# Reading a minibinder's interface with ZapA, substitution by substitution

The starting design is a 76-residue minibinder that rests its first and third helices against the cell division protein ZapA from Spirochaetaceae. Every structure and binding effect described here is computed, not measured.

Target sequence: MQVDLLGTTFSIHTDEDPDYVRDLLRYVEEKVHETHRSVQTQDPLKVAIISSLMIADELFQLRRGEAPGGDDHRISAITQELIQQIDQRLGSGTTGQ

Starting binder: SKFSFRKVMLLQKQVNRLKDRLAEKPSLSDSLKKELKDFIDKKFEETVKEGDGSEESIALFLIALVEEVIEIVLAQ

The two are predicted to dock like this:
Amino acid sequence: MQVDLLGTTFSIHTDEDPDYVRDLLRYVEEKVHETHRSVQTQDPLKVAIISSLMIADELFQLRRGEAPGGDDHRISAITQELIQQIDQRLGSGTTGQ
Amino acid sequence: SKFSFRKVMLLQKQVNRLKDRLAEKPSLSDSLKKELKDFIDKKFEETVKEGDGSEESIALFLIALVEEVIEIVLAQ
């Protein structure tokens, strides 16, 4: 199975169900995207390390009986409202919104 | 730190959205944009180190941060 992630390509040799391996890859890719939204680095090694820390943190939360990722929606919505206040009080600089 | 890793990443994402919006403002000078970026980065670091990591404290931090930013700009 061919993997293309973080600017590198390699093959995974496995007896596992191909659909399971694809689900793992999709999950890791999702964490890489979340990392890119949170940090501004272009360094693939740093992104991989940070993405790995995100996955490990979720694992440790599950081990403690906690639900990962439950509050992201509200904090993101508050931030959107604050961006609108910046636009209203300091003037918009961005076309079309 | 009392922040979980996921909460720090969530907060950093929101802080980056605010910094990006300020960087897009053509009415702000380049020197003011740099001052605001440095101010925001310092406040972010302080909150991660000293804050309690709760959703409520994250929300209050973001609200206060934006008010302070607006005050700095309007004081120019």
């Amino acid at each position: 199975m061919q993997v293309d992630l973080l600017g590198t390509t390699f093959s995974i040799h496995t007896d596992e169900d191909p659909d399971y391996v694809r689900d793992l890859l999709r999950y890791v890719e999702e964490k890489v995207h979340e990392t890119h939204r949170s940090v501004q680095t272009q360094d693939p090694l740093k992104v991989a390390i940070i993405s790995s820390l995100m996955i490990a943190d979720e694992l440790f939360q599950l081990r403690r009986g906690e639900a990962p990722g439950g509050d992201d929606h509200r904090i993101s919505a508050i931030t959107q409202e604050l961006i609108q206040q910046i636009d209203q009080r300091l003037g918009s600089g961005t076309t079309g919104q | 730190s009392k922040f979980s890793f996921r909460k720090v990443m969530l907060l950093q994402k929101q802080v980056n959205r605010l910094k990006d919006r300020l960087a897009e403002k053509p009415s702000l000078s380049d020197s003011l944009k740099k001052e605001l970026k440095d101010f925001i980065d310092k406040k972010f670091e302080e909150t991660v180190k000293e804050g309690d990591g709760s959703e409520e404290s994250i929300a209050l931090f973001l609200i206060a941060l934006v008010e302070e930013v607006i005050e700095i700009v309007l004081a120019q």

Binder helix 1 spans two regions of the target. Near its beginning, F5 and M9 sit against target M54, while Q12 and N16 meet target S38. From L10 to L22, it follows a target helix bearing I75, T79, I83 and I86. Binder helix 3 lies along that same stretch, covering target L82 and reaching L90 in the loop beyond.

Each variant is compared with its parent, the best design up to that point.

## R6H and K25E

Together, R6H and K25E leave the complex's predicted stability about the same. In helix 1, H6 keeps a backbone hydrogen bond to target D57 but loses arginine's salt bridges with target D71 and D72. In the following loop, E25 gives up lysine's pairing with target D87 and its packing against I86. These contacts appear dispensable here, but with nothing gained, the parent stays.

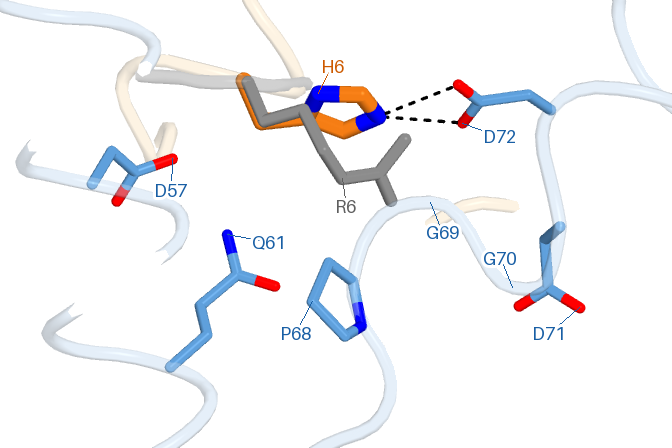
R6H near target D57, D71 and D72, with the old side chain in gray, the new one in orange and target residues in blue. These views use one predicted model apiece and draw its polar contacts as dashes; the text follows the consensus of the predictions, so the two can differ.

## K7I and E55S

By the model, a variant with K7I and E55S is about as likely to bind as the parent. I7 loses the salt bridge from helix 1 to target D71. In helix 3, S55 replaces a like-charge encounter with that same aspartate by a hydrogen bond, but surrenders a salt bridge to target R74 and packing against I75. Gains and losses may cancel, and neither substitution is kept.

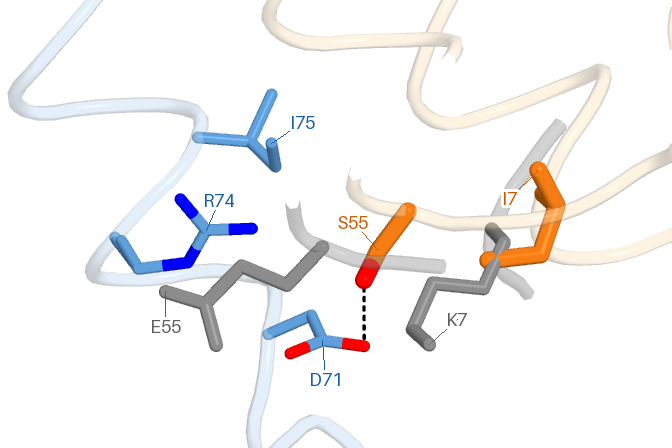
E55S and K7I beside target D71, R74 and I75.

## S27V

S27V has no appreciable effect on predicted stability. Serine and valine alike only graze target L90 from this binder loop, probably too lightly for a more hydrophobic side chain to matter. Serine stays.

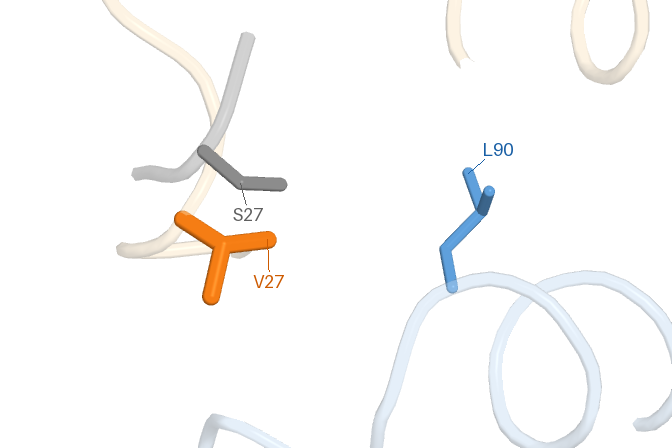
S27V next to target L90.

## Q12S

The model finds Q12S no more or less likely to bind. Like glutamine, serine leans from helix 1 against target S38, and it adds a hydrogen bond to that residue's backbone. Elsewhere, binder R6 loses its salt bridge with target D72. A new hydrogen bond need not bring a net gain, since polar groups give up water to form one. The parent is unchanged.

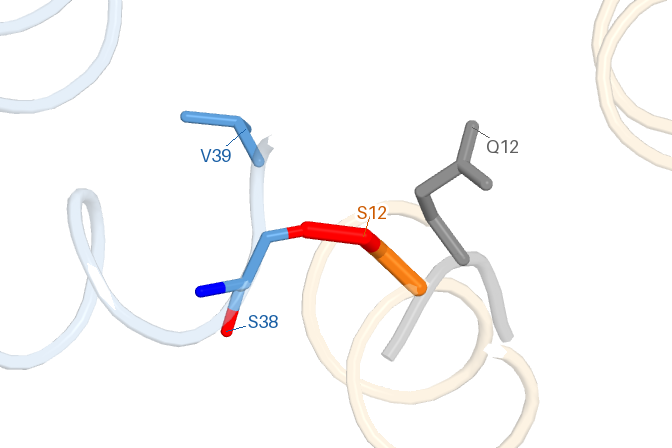
Q12S alongside target S38 and V39.

## L10F and K13E

The pair L10F and K13E is predicted to stabilize the complex, and both are carried forward. Both lie in helix 1. F10 touches the same target residues as leucine, D72 and I75, with a larger, aromatic surface. K13 held a positive charge near target R37, whereas E13 packs against that arginine and forms a salt bridge. Turning repulsion into attraction is a plausible source of the gain, though this variant cannot separate the two substitutions.

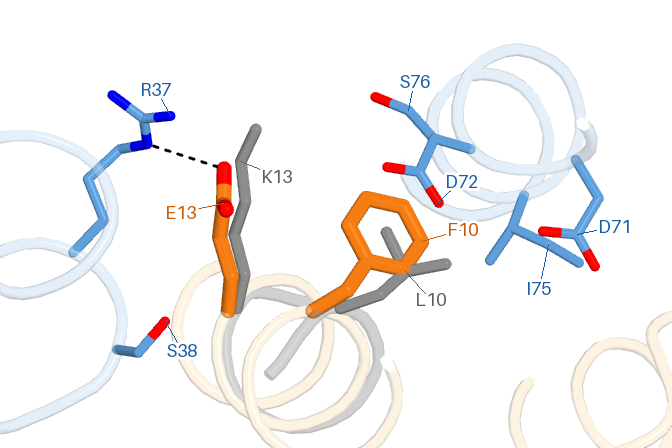
L10F and K13E among target R37, S38, D72 and I75.

## Q14Y and R21F

With Q14Y and R21F, the design is far less likely to bind, by the model, and is dropped. In the parent's helix 1, Q14 hydrogen-bonds to target T79, while R21 lies against target I83 and pairs with D87. The variant cannot be placed reliably, so its contacts are unknown. Bulky rings may fit these polar sites poorly, and either could be responsible.

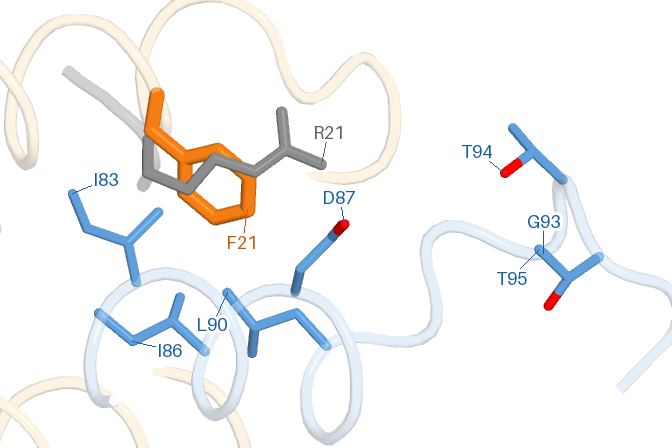
R21F with target I83, I86 and D87.

## R21K

R21K is neutral for predicted binding and is not adopted. Lysine preserves the salt bridge with target D87 and the contact with I83, and also reaches I86. Both side chains offer a positive tip on a long hydrocarbon stem, which seems to suit an acid flanked by isoleucines.

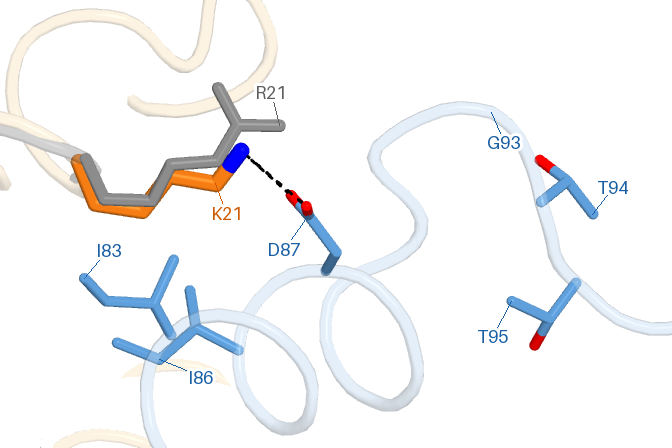
R21K beside target I83, I86 and D87.

## E13K

Restoring the original lysine through E13K is predicted to destabilize the complex. The salt bridge and packing with target R37 disappear, and K13 finds no lasting partner. Because binder F10 remains, this comparison isolates position 13: glutamate is favored over lysine, most likely because it complements the target's positive charge. E13 stays.

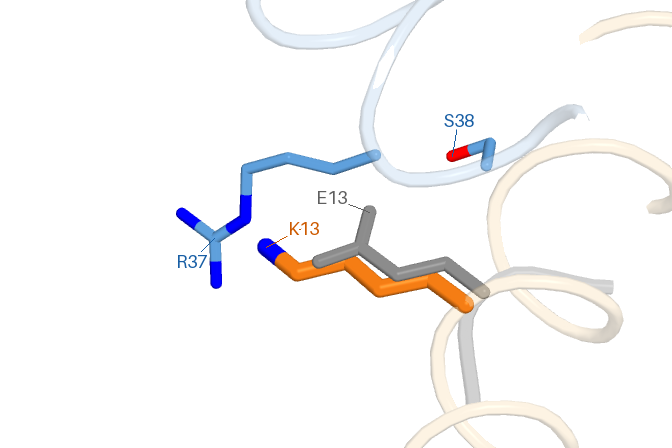
E13K near target R37 and S38.

## S4H and Q14R

Combining S4H with Q14R makes binding less likely in the model, so neither is kept. In the binder's opening loop, H4 retains serine's hydrogen bonds to target D57 and Q61. R14 still touches target T79 but moves its hydrogen bond to S76, while binder R17 loses its bond to the backbone of that serine. The longer arginine may disrupt this polar network, although histidine could share the blame.

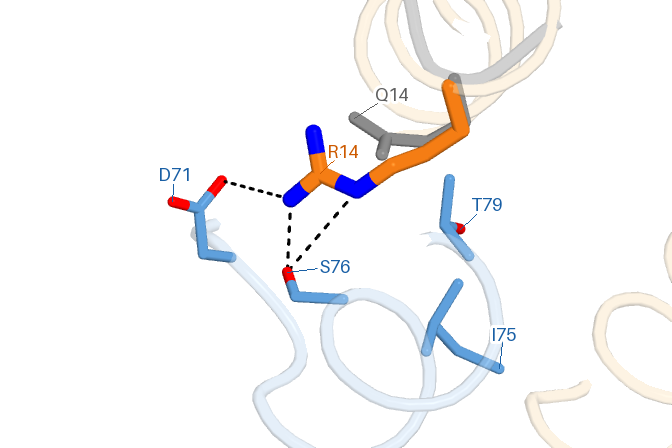
Q14R among target I75, S76 and T79.

## E67W and V73I

Predicted stability hardly moves with E67W and V73I, both in helix 3. Tryptophan forfeits glutamate's salt bridge to target R89 and makes no consistent contact of its own. I73 rests against target L90, as valine did. The extra bulk apparently finds little more to grip, and the parent stands.

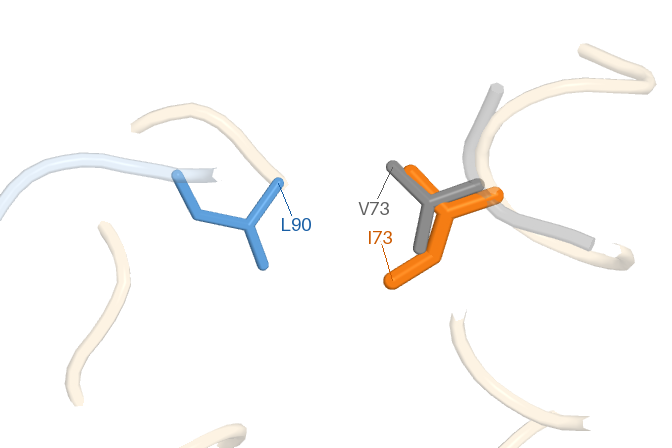
V73I beside target L90.

## F5N and Q14D

F5N with Q14D is predicted to destabilize the complex severely, and the pair is discarded. No dependable bound arrangement emerges, leaving only the parent's contacts as clues. There, F5 nestles against target I50, L53 and M54, a hydrophobic patch that small, polar asparagine would cover poorly. Aspartate at position 14 is charged and shorter than glutamine, so it may miss the bond to target T79. Either or both could explain the loss.

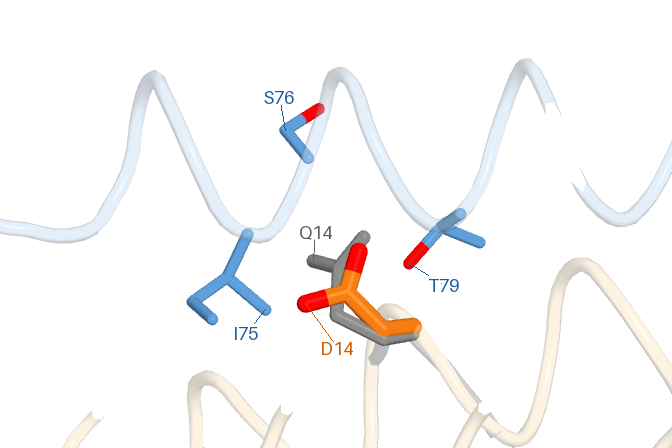
Q14D laid onto the parent's pose, with target I75, S76 and T79.

## Q14E and L22H

The model rates Q14E plus L22H as much less likely to bind, and the parent is retained. This variant's placement is also uncertain. Glutamate matches glutamine's size but lacks its hydrogen-bond donor and would bring a charge up to target T79. Farther along helix 1, histidine puts a polar ring where leucine met target I86. Both may be costly to bury, but their effects cannot be told apart.

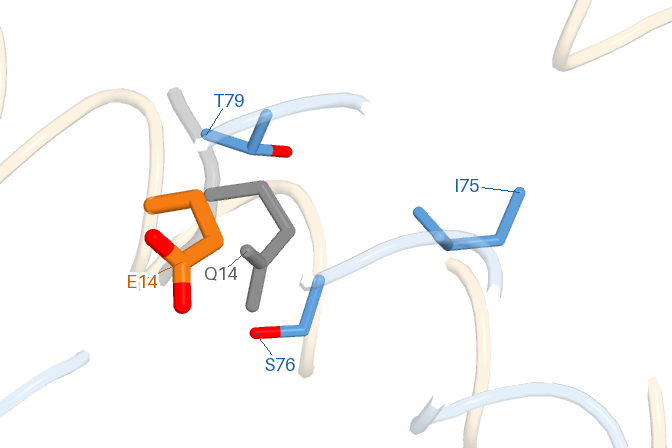
Q14E overlaid on the parent's pose, near target I75, S76 and T79.

## E55A and L74R

E55A and L74R together make the design more likely to bind, by the model, and it becomes the parent. In helix 3, A55 still touches target D71 without setting a negative charge beside it, though the salt bridge to target R74 is lost. The binder's own new R74 gives up leucine's contact with target L90 and sits near the similarly charged R89. Binder F5 also gains a backbone hydrogen bond to target D57.

Relief of repulsion at position 55 may help, yet E55S also removed that charge and was neutral alongside K7I. The contacts do not fully explain this gain.

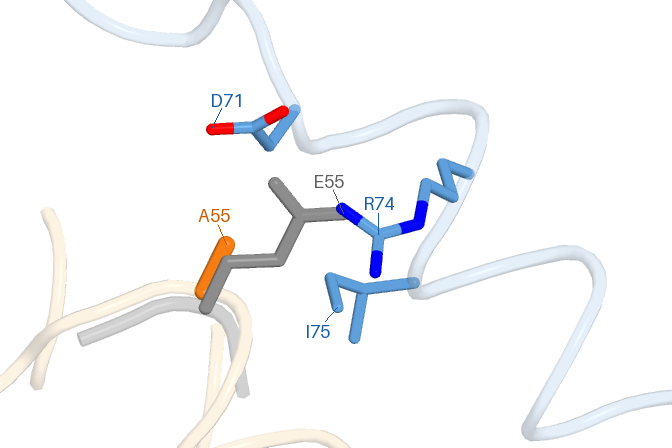
E55A with target D71, R74 and I75.

## I63K

On its own, I63K is predicted to stabilize the complex, and it is carried forward. Isoleucine at this helix 3 position touched target L82, and lysine keeps that contact while extending to target I78. No salt bridge appears, so the benefit may come from reach: lysine's flexible carbon chain can lie across hydrophobic residues while its charged end stays in water.

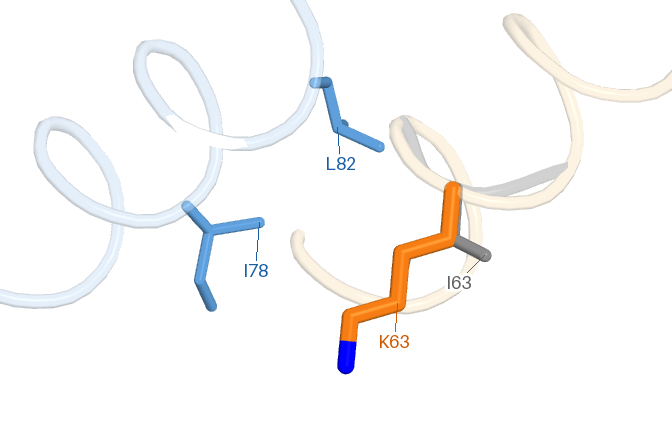
I63K alongside target I78 and L82.

## S4V and E13R

A large predicted destabilization follows from S4V and E13R, and neither is retained. Valine has no hydroxyl to maintain serine's hydrogen bonds with target D57 and Q61, and the neighboring binder F5 loses its backbone bond to D57. R13 finds a salt bridge with target E34 but returns a positive charge to the vicinity of target R37. That echoes E13K, and the lost bonds at position 4 may add to the damage.

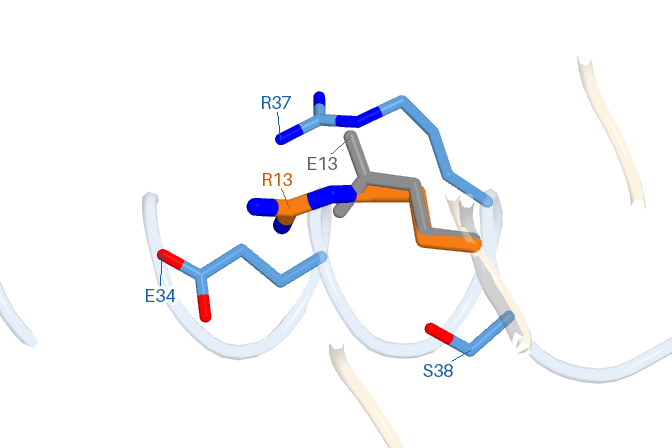
E13R among target E34, R37 and S38.

## R6K and R21V

The variant carrying R6K and R21V is less likely to bind, by the model, and is set aside. K6 keeps arginine's contacts with target D57, E58 and D72, though it lies near the positive target K31. V21 touches target I83 and I86 but cannot pair with D87, and binder L22 loses contact with I86. Since R21K kept the salt bridge and was tolerated, the missing charge is a reasonable suspect, but R6K may contribute.

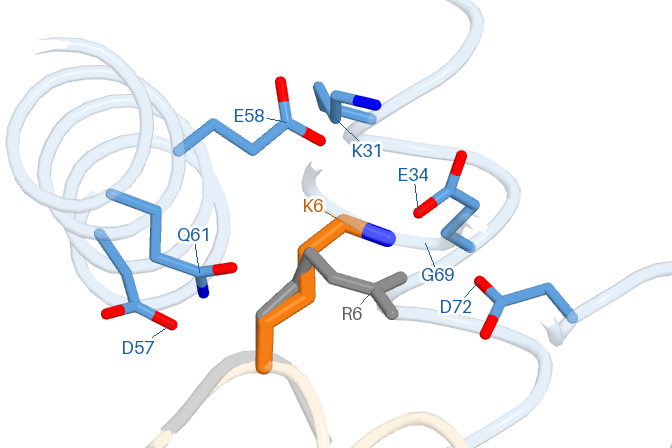
R6K near target K31, D57, E58 and D72.

## The design with L10F, K13E, E55A, I63K and L74R

The best design overall carries these five substitutions and is, by the model, far more likely to bind than the starting one. Its interface is predicted with confidence.

Final binder: SKFSFRKVMFLQEQVNRLKDRLAEKPSLSDSLKKELKDFIDKKFEETVKEGDGSAESIALFLKALVEEVIEIVRAQ

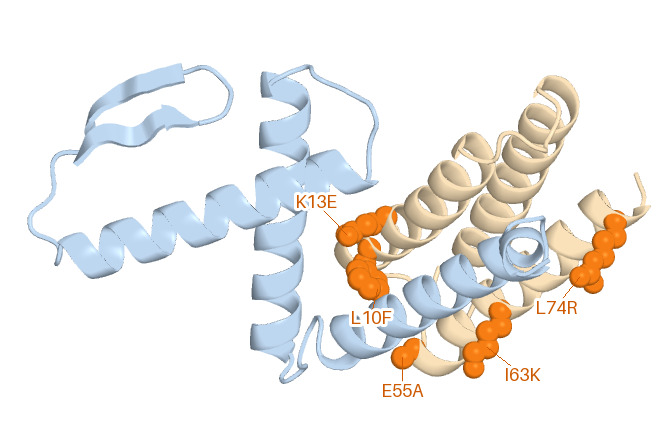
The whole final complex, with the target in pale blue, the binder in pale orange and side chains that differ from the start as orange spheres.

## What ZapA wants from a binder

The predictions favor a helix 1 that matches the target's mix of hydrophobic and polar patches. The clearest preference is glutamate at binder position 13, facing target R37. Position 21 accepts arginine or lysine across target I83 and D87. Paired substitutions also point, less firmly, to a hydrogen-bonding side chain at position 4, a large hydrophobic one at 5, glutamine at 14 against target T79, and leucine at 22.

In helix 3, the predictions favor the long lysine at position 63 over target I78 and L82, while binder V66, I70 and V73 continue the hydrophobic cover toward target L90. Binder F10, A55 and R74 belong to favorable pairs, but their individual value is unknown.

The predictions argue against a positive charge at binder position 13, an uncharged side chain at 21, and polar replacements at 5 or 22. Every variant that replaces Q14 also fares worse, though always with a second substitution. Salt bridges are not equally valuable: those from binder positions 6, 7, 25 and 67 disappear in variants with little predicted change, whereas those from 13 and 21 look worth protecting.